# Edits to a minibinder against a CRM domain-containing protein

The target is a CRM domain-containing protein from a Gammaproteobacteria bacterium.

Target sequence: MFKKNAQKKYLRKLGHKLKPVVFIGNSGLSESVLKELFSTINHHELIKIKIKASNRIIRDQIIDEICKKTATQLVTQIGGIALIYKKNPETPKIKLPK

Starting binder sequence: MEEISLLERAWRIIEELPSEQAVEIIDLAEEVGEDELERIIVRAEPPTYEEILELLKKAKKKKKKKKKQ

Predicted complex (target, then binder):
């Protein structure tokens, strides 16, 4: 959970032009997809992902599962596109405003 | 009809905007719900930033009036 609305807005500003880099389809979260998510998040800290699900309920369930399993925070979700964030404490790249 | 969902069309517009304008639309869409954004995007031609912003602000005002009643 973001401490301040300003942090969320800053991440939205940084990320709005990003293109999705991980795609999750109807088969859901396989072990290989999760490994890709962990690696990509640790490297970039802020990424867009694209979820193609059969309906909005399943889409939202998949996004929730991703955030829980990767310990990421949801910055934005509109349709099948989600912007997620996780600080890499060993090699931080993004400084959030206080 | 194109295979791209209405909300993917919305993202294509948002991705091309200056960052301050994009954040305004994203913040408003989160507040009023993606259904409101979807209704705006359903038009045959893509709406402008000003049209999207105006309609989302209108939806926000409608929700505020309901809370006061």
């Amino acid at each position: 959970m973001f401490k301040k609305n300003a942090q969320k807005k800053y991440l939205r500003k940084l990320g709005h032009k990003l293109k999705p880099v991980v795609f999750i389809g109807n088969s859901g979260l396989s072990e290989s997809v999760l490994k890709e998510l962990f690696s990509t998040i640790n490297h970039h800290e802020l990424i867009k992902i694209k979820i193609k699900a059969s309906n909005r309920i399943i889409r939202d369930q998949i996004i929730d599962e991703i955030c829980k399993k990767t310990a990421t925070q949801l910055v934005t979700q509109i349709g099948g596109i989600a912007l997620i964030y996780k600080k890499n404490p060993e090699t931080p790249k993004i400084k959030l405003p206080k | 009809m194109e295979e791209i969902s209405l909300l993917e069309r919305a993202w294509r517009i948002i991705e091309e905007l200056p960052s301050e304008q994009a954040v305004e639309i994203i913040d408003l869409a989160e507040e009023v719900g993606e259904d409101e954004l979807e209704r705006i995007i359903v038009r045959a031609e893509p709406p402008t930033y000003e049209e999207i912003l105006e309609l989302l602000k209108k939806a926000k005002k409608k929700k505020k009036k309901k809370k006061k009643q």

All structures and outcomes described here are computed predictions, untested by experiment.

## Glu8Met and Glu34Asp

The starting binder is the initial reference. Its Glu8, in helix 1, forms a salt bridge with target Lys50. Its Glu34, in helix 3, pairs with target Arg56 and Arg59 and hydrogen-bonds to the Gly79 backbone. With these edits, the binder's predicted grip loosens greatly, and the reference stands.

Met8 rests against target Lys50 and Lys52 but cannot pair with their charges, Asp34 keeps only the Arg56 bridge, and the binder shifts. Lost charge and shorter reach may both contribute.

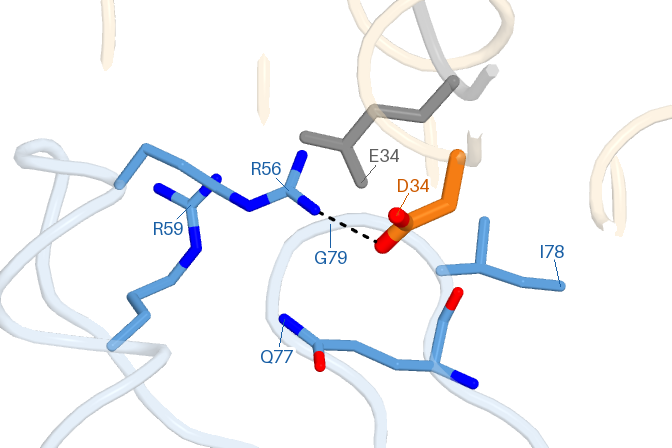
Glu34Asp near target Arg56, Arg59 and Gly79, with the old side chain gray, the new one orange and target residues blue. The close-ups each come from a single predicted structure, whose polar contacts are dashed; a bond that most other predictions lack is treated as absent in the text.

## Ser5Glu, Arg12Glu, Ser19Pro and Ile26Met

Binder Ser5 and Arg12, in helix 1, have no stable target contact. In helix 2, Ser19 lies against target Lys13, and Ile26 against target Arg12 and Thr76. If these edits are introduced, binding is predicted to improve. This variant becomes the reference.

Glu5 pairs with target Lys52, while Glu12 stays free. Pro19 and Met26 keep the earlier contacts and add target His16, and binder Ile4 settles against target Asn55, Arg56 and Arg59. Broader packing and more negative charge plausibly suit this basic surface, though no edit is isolated.

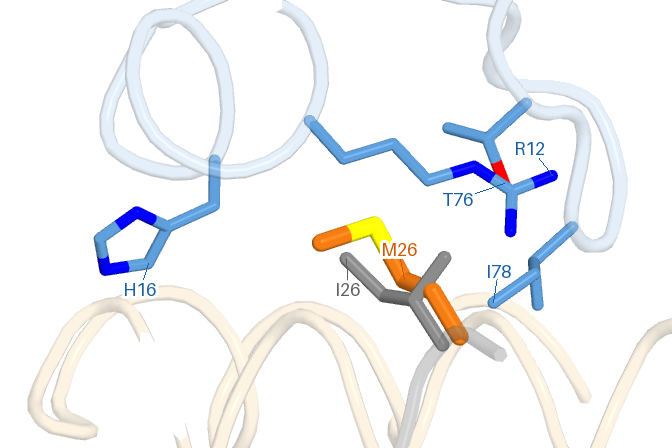
Ile26Met with target Arg12, His16, Thr76 and Ile78.

## Glu2Ser and Lys64Glu

Neither binder Glu2, in the N-terminal loop, nor Lys64, in helix 4, touches the target consistently. Predicted affinity after these edits is improved, and both are carried into the reference.

The new residues also make no lasting contact, so the interface does not explain the gain.

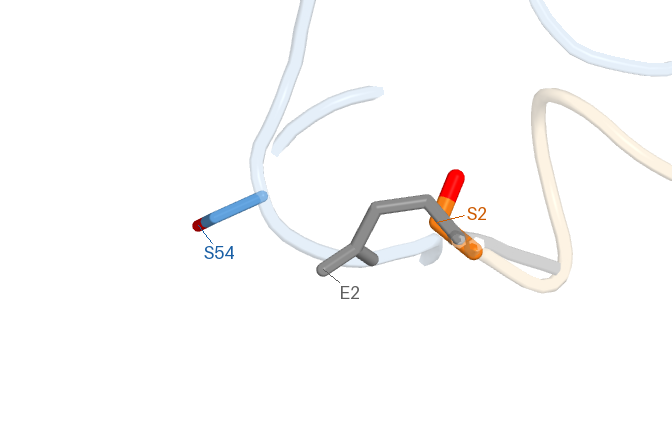
Glu2Ser with target Ser54.

## Ile4Leu, Leu17Ala, Ala29Ser and Glu34Arg

Binder Ile4 packs against target Ala53, Asn55, Arg56, Arg59 and Gly79. Leu17, in a loop, hydrogen-bonds through its backbone to target His16, and Ala29 grazes target Ile78. Glu34 pairs with target Arg56 and Arg59. Together, the edits sharply lower predicted affinity and are discarded.

Leu4 only brushes target Ala53 and Ser54, Ala17 keeps the backbone bond, and Ser29 is out of contact. Arg34 gives up the arginines for target Asp60. Charge reversal beside those arginines and poorer packing at position 4 are likely causes.

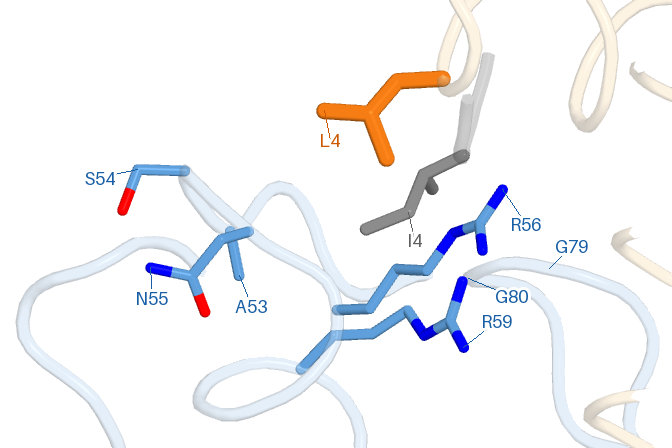
Ile4Leu with target Ala53, Asn55, Arg56, Arg59 and Gly79.

## Glu30Asp and Glu54Lys

Binder Glu30, in helix 2, bridges target Lys8 and Arg12, while Glu54, in helix 4, has no regular partner. For predicted binding, these edits are of little consequence, and the reference stays.

Asp30 keeps target Arg12 but loses Lys8, and Lys54 remains free. The shorter acid appears adequate in this setting.

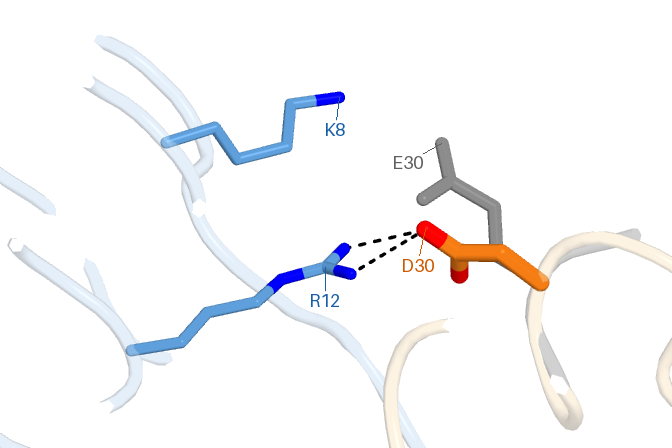
Glu30Asp with target Lys8 and Arg12.

## Glu30Asp and Arg39Lys

The same shortening of binder Glu30, the partner of target Lys8 and Arg12, now accompanies an edit at Arg39, a helix 3 residue without stable target contact. The computed result for binding is rough parity with the reference, which is retained.

Asp30 again holds only target Arg12, and Lys39 engages nothing. Binder Glu34 loses a hydrogen bond to target Gln77, suggesting that this bond is dispensable.

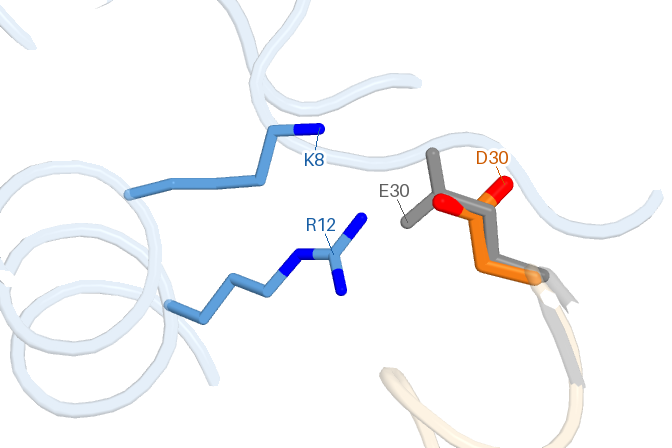
Glu30Asp beside target Lys8 and Arg12.

## Glu15Asn, Leu17Tyr, Glu30Phe and Glu38Lys

Binder Glu15, in helix 1, pairs with target Lys19 and Lys48, and Glu30 with target Lys8 and Arg12. Leu17 makes its backbone bond to target His16, and Glu38 skims target Arg56. So altered, the binder has a far weaker predicted hold, and the edits are dropped.

No reliable bound arrangement emerges, so new contacts cannot be assigned. Removing several acids that face basic residues is a plausible cause.

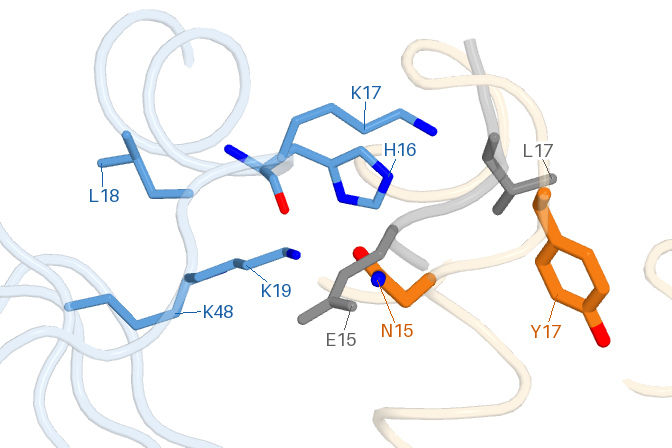
Glu15Asn and Leu17Tyr with target His16, Lys17, Lys19 and Lys48.

## Glu3Leu and Glu30Asp

Binder Glu3, early in helix 1, forms a salt bridge with target Arg56, and Glu30 bridges target Lys8 and Arg12. If both are replaced, binding is expected to weaken greatly. The reference is kept.

The binder's placement becomes uncertain. Because Glu30Asp is tolerated in the earlier variants, suspicion falls on the lost charge at position 3 or on the combination.

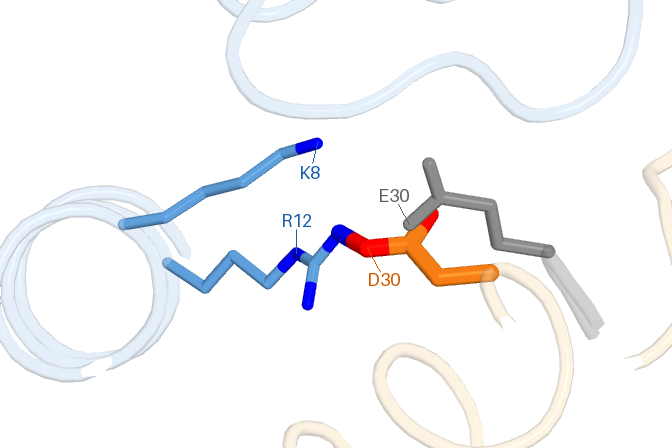
Glu30Asp near target Lys8 and Arg12.

## Ile4Ser and Ile14Met

In helix 1, binder Ile4 lies against the target patch around Asn55, Arg56 and Gly79, and Ile14 against target His16. Modelled affinity after these edits is reduced, so neither is adopted.

Ser4 makes no persistent contact, and Met14 touches target Ile78 instead of His16. Binder Glu8 also loses its contacts with target Gly79, Gly80 and Ile81. Serine is probably too small and polar to replace the isoleucine's packing.

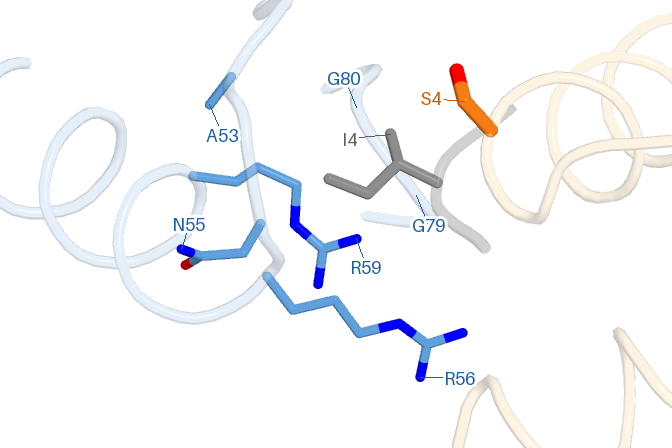
Ile4Ser with target Ala53, Asn55, Arg56, Arg59 and Gly79.

## Glu15Asp, Leu17Phe, Glu34Asp and Asp35Leu

Binder Glu15 pairs with target Lys19 and Lys48, Glu34 with target Arg56 and Arg59, and Asp35 with Arg56. Leu17 bonds to target His16 through its backbone. These edits lower predicted affinity by a wide margin and are set aside.

Asp15 loses its salt bridges, and Leu35 scarcely meets target Arg56. Phe17 keeps the backbone bond, and Asp34 this time retains both arginines, although binder Ile4 loses contact with them. The lost pairings at positions 15 and 35 may account for much of the decline.

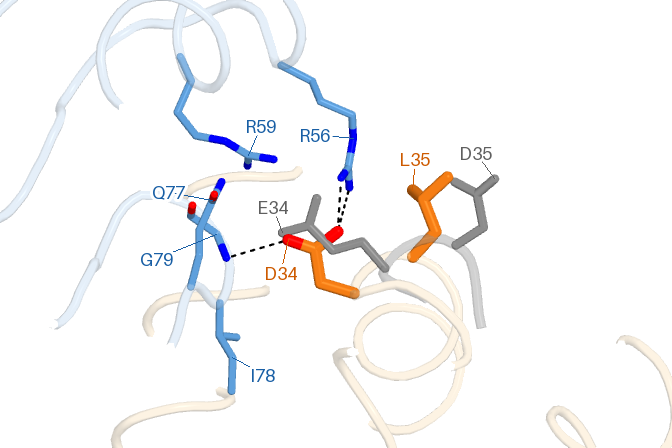
Glu34Asp and Asp35Leu with target Arg56, Arg59, Gln77 and Gly79.

## Val23Ala and Glu51Ile

Binder Val23, in helix 2, sits against target Lys9, Arg12 and Lys13, whereas Glu51, in helix 4, has no stable target contact. For binding, the edits are predicted to be beneficial, and this variant becomes the reference.

Ala23 keeps target Lys9 and Lys13 but releases Arg12, and Ile51 stays free. The contacts offer no clear explanation, though alanine's strong helix preference could help.

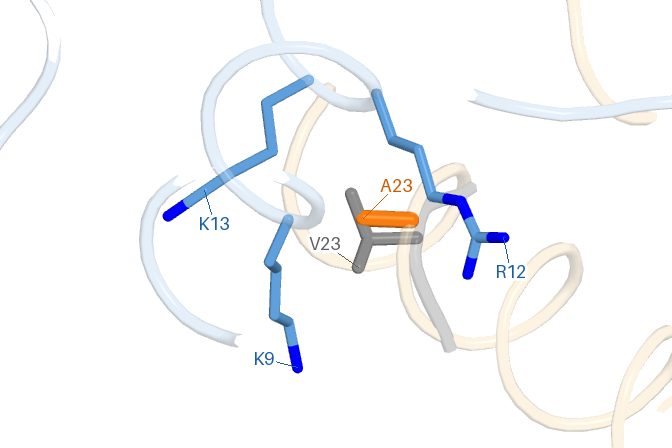
Val23Ala with target Lys9, Arg12 and Lys13.

## Glu30Asp and Lys66Arg

Binder Glu30 still bridges target Lys8 and Arg12, and Lys66, in helix 4, has no regular partner. When binding is computed for this variant, the result is a large loss relative to the reference, which stands.

Asp30 keeps only target Arg12, and Arg66 is free. Binder Glu20 loses its bridge to target Lys13, and Glu34 its bond to the target Gly79 backbone. The local change at position 30 matches the variants that tolerate it, so it does not explain the size of the loss. Tolerance may depend on the surrounding sequence.

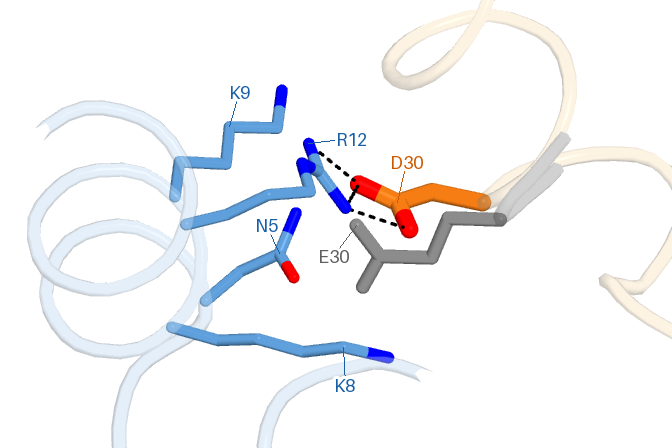
Glu30Asp with target Asn5, Lys8, Lys9 and Arg12, the old binder laid onto the new pose.

## Glu3Leu and Lys58Glu

Binder Glu3 both packs against and pairs with target Arg56, while Lys58, in helix 4, makes no lasting contact. The edits loosen the binder's predicted grip and are not retained.

Leu3 only grazes target Arg56, Glu58 is free, and binder Ile4 loses target Asn55 and Gly79. Both variants containing Glu3Leu decline, which suggests that the acid helps anchor the start of helix 1.

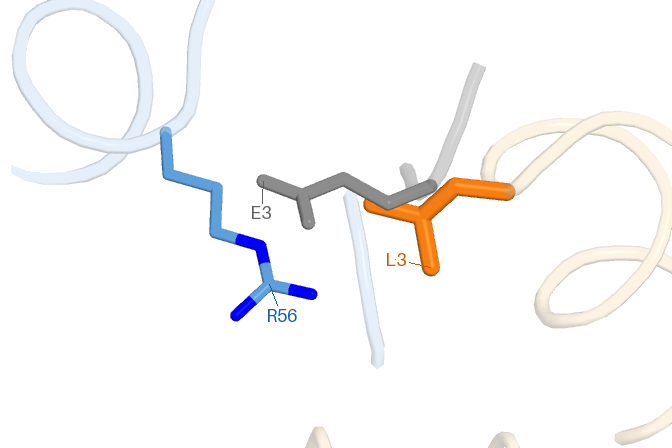
Glu3Leu with target Arg56.

## Trp11His, Glu15Asn, Ala29Phe and Glu34Tyr

Binder Trp11, in helix 1, lies across target Lys48, Thr76, Ile78 and Ile81 and hydrogen-bonds to the Ile78 backbone. Ala29 brushes Ile78, Glu15 pairs with target Lys19 and Lys48, and Glu34 with target Arg56 and Arg59. If these edits are made, binding is predicted to weaken severely. The reference is unchanged.

His11 hydrogen-bonds to target Lys48 but loses Thr76 and the backbone bond. Asn15 and Tyr34 form no salt bridges, and Phe29 hardly reaches target Thr76. The smaller ring and missing charges probably both matter.

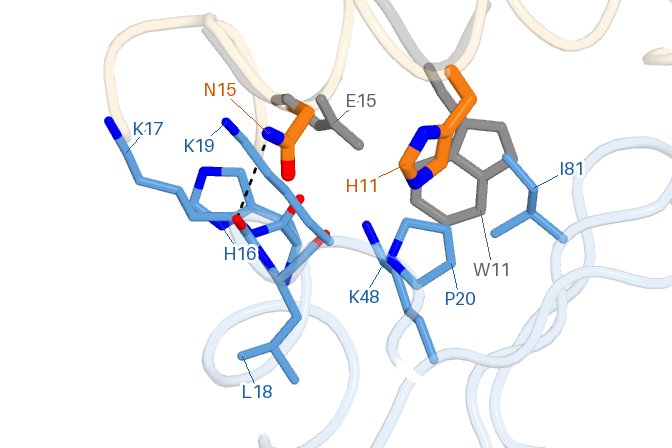
Trp11His and Glu15Asn with target Lys17, Lys19, Lys48 and Ile81.

## Ile40Val and Glu45Asn

Binder Ile40, in helix 3, and Glu45, in the following loop, make no sustained target contact. Predicted affinity after these edits is essentially unchanged, and the reference stays.

Val40 and Asn45 likewise remain off the interface, consistent with the neutral result.

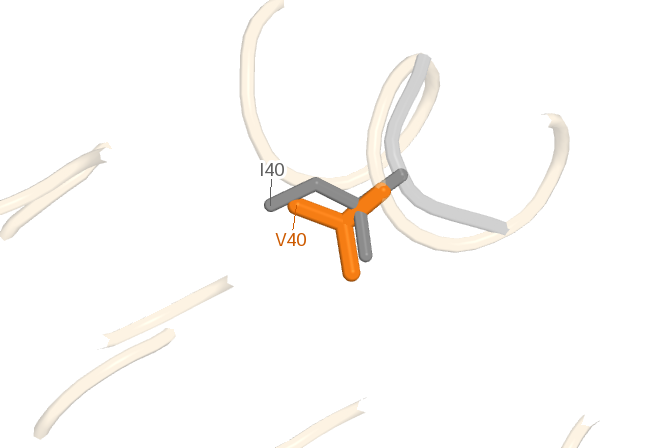
Ile40Val, with no target residue close enough to be drawn.

## Pro18Gln and Glu30Tyr

Binder Pro18, in the loop before helix 2, lightly touches target His16, and Glu30 pairs with target Lys8 and Arg12. These edits greatly lower computed affinity and are left out.

Gln18 keeps the light touch, while Tyr30 loses the salt bridges and only skims target Gln77. An uncharged ring probably suits this basic site poorly, although losing proline may also loosen the loop.

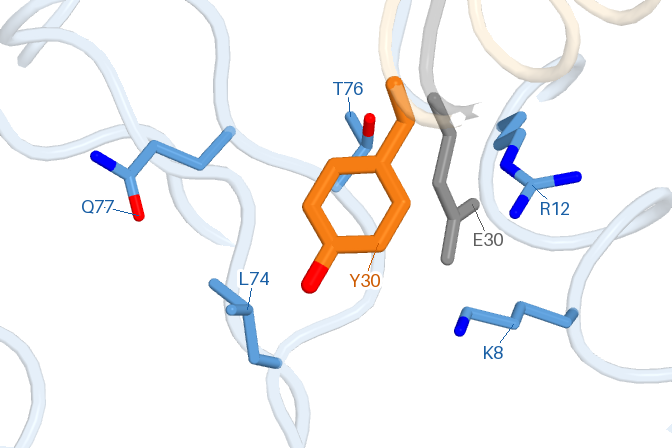
Glu30Tyr with target Lys8, Arg12, Thr76 and Gln77.

## Glu3Lys, Glu16Ala, Leu17Val and Glu20Arg

Binder Glu3 pairs with target Arg56, and Glu20, in helix 2, with target Lys13. Glu16 grazes target Lys17, and Leu17 makes its backbone bond to target His16. For predicted binding, the edits are very harmful, and the reference holds.

The variant has no dependable docked position. Positive charges replacing the partners of target Arg56 and Lys13 would be expected to repel them.

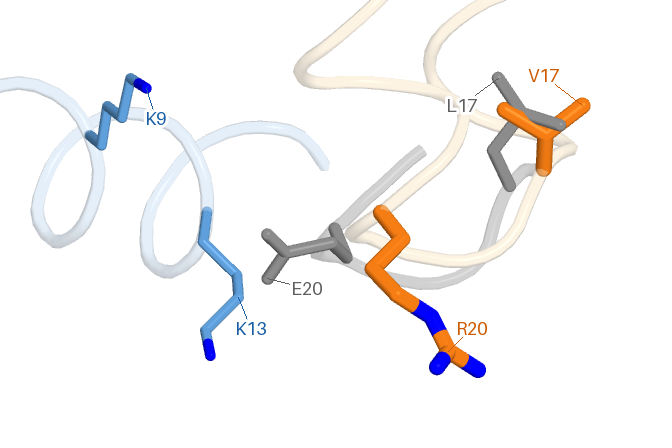
Leu17Val and Glu20Arg with target Lys9 and Lys13.

## Glu3Asp, Glu15Tyr, Glu34Gln and Asp35Ser

Binder Glu3, Glu34 and Asp35 all pair with target Arg56. Glu34 also reaches target Arg59, and Glu15 bridges target Lys19 and Lys48. Computed binding for this variant falls far below the reference, and the edits are not kept.

The binder cannot be placed with confidence. Neutralizing positions 15, 34 and 35 likely removes much of its electrostatic attraction.

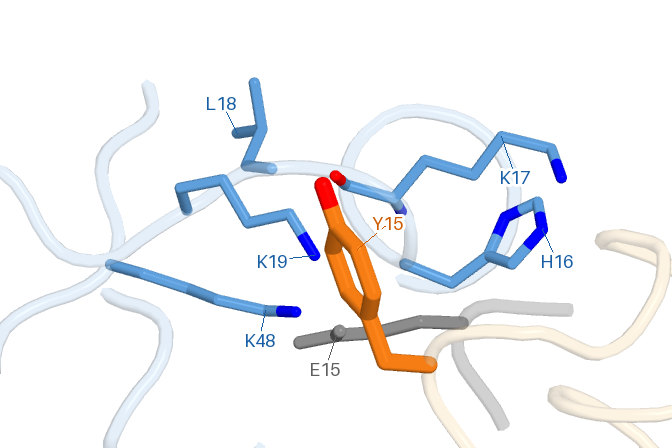
Glu15Tyr with target Lys17, Lys19 and Lys48, the variant laid onto the earlier design's pose.

## The resulting design and the target's preferences

The best design carries Glu2Ser, Ser5Glu, Arg12Glu, Ser19Pro, Val23Ala, Ile26Met, Glu51Ile and Lys64Glu. It is predicted to bind far better than the starting binder, and its interface is modelled with confidence.

Final binder sequence: MSEIELLERAWEIIEELPPEQAAEIMDLAEEVGEDELERIIVRAEPPTYEIILELLKKAKKKKEKKKKQ

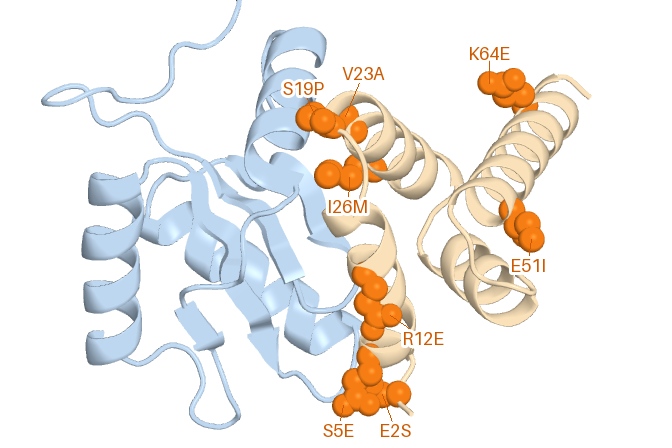
The whole final complex, with the target pale blue, the binder pale orange and side chains that differ from the start as orange spheres.

The predictions favor acidic binder residues facing the target's lysines and arginines. Glu3, Glu34 and Asp35 surround target Arg56, with Glu34 also reaching Arg59. Glu8 meets target Lys50, and Glu15 meets Lys19 and Lys48. Along helix 2, Glu20, Asp27 and Glu30 pair with the target's helical stretch of Lys8, Lys9, Arg12 and Lys13.

The favored packing comes from binder Ile4 near target Asn55 and Gly79, and from the large ring of Trp11 over the target strand residues Lys48, Thr76, Ile78 and Ile81. Pro19, a small Ala23 and a flexible Met26 fit against the basic helix, while position 17 contributes through its backbone. Because edits always come in groups, these individual roles remain inferences.

The predictions argue against neutralizing or reversing the paired acids, and against replacing Ile4 or Trp11. Even shortening glutamate to aspartate is risky: it costs the salt bridges at position 15, and at position 30 it is tolerated in only some variants.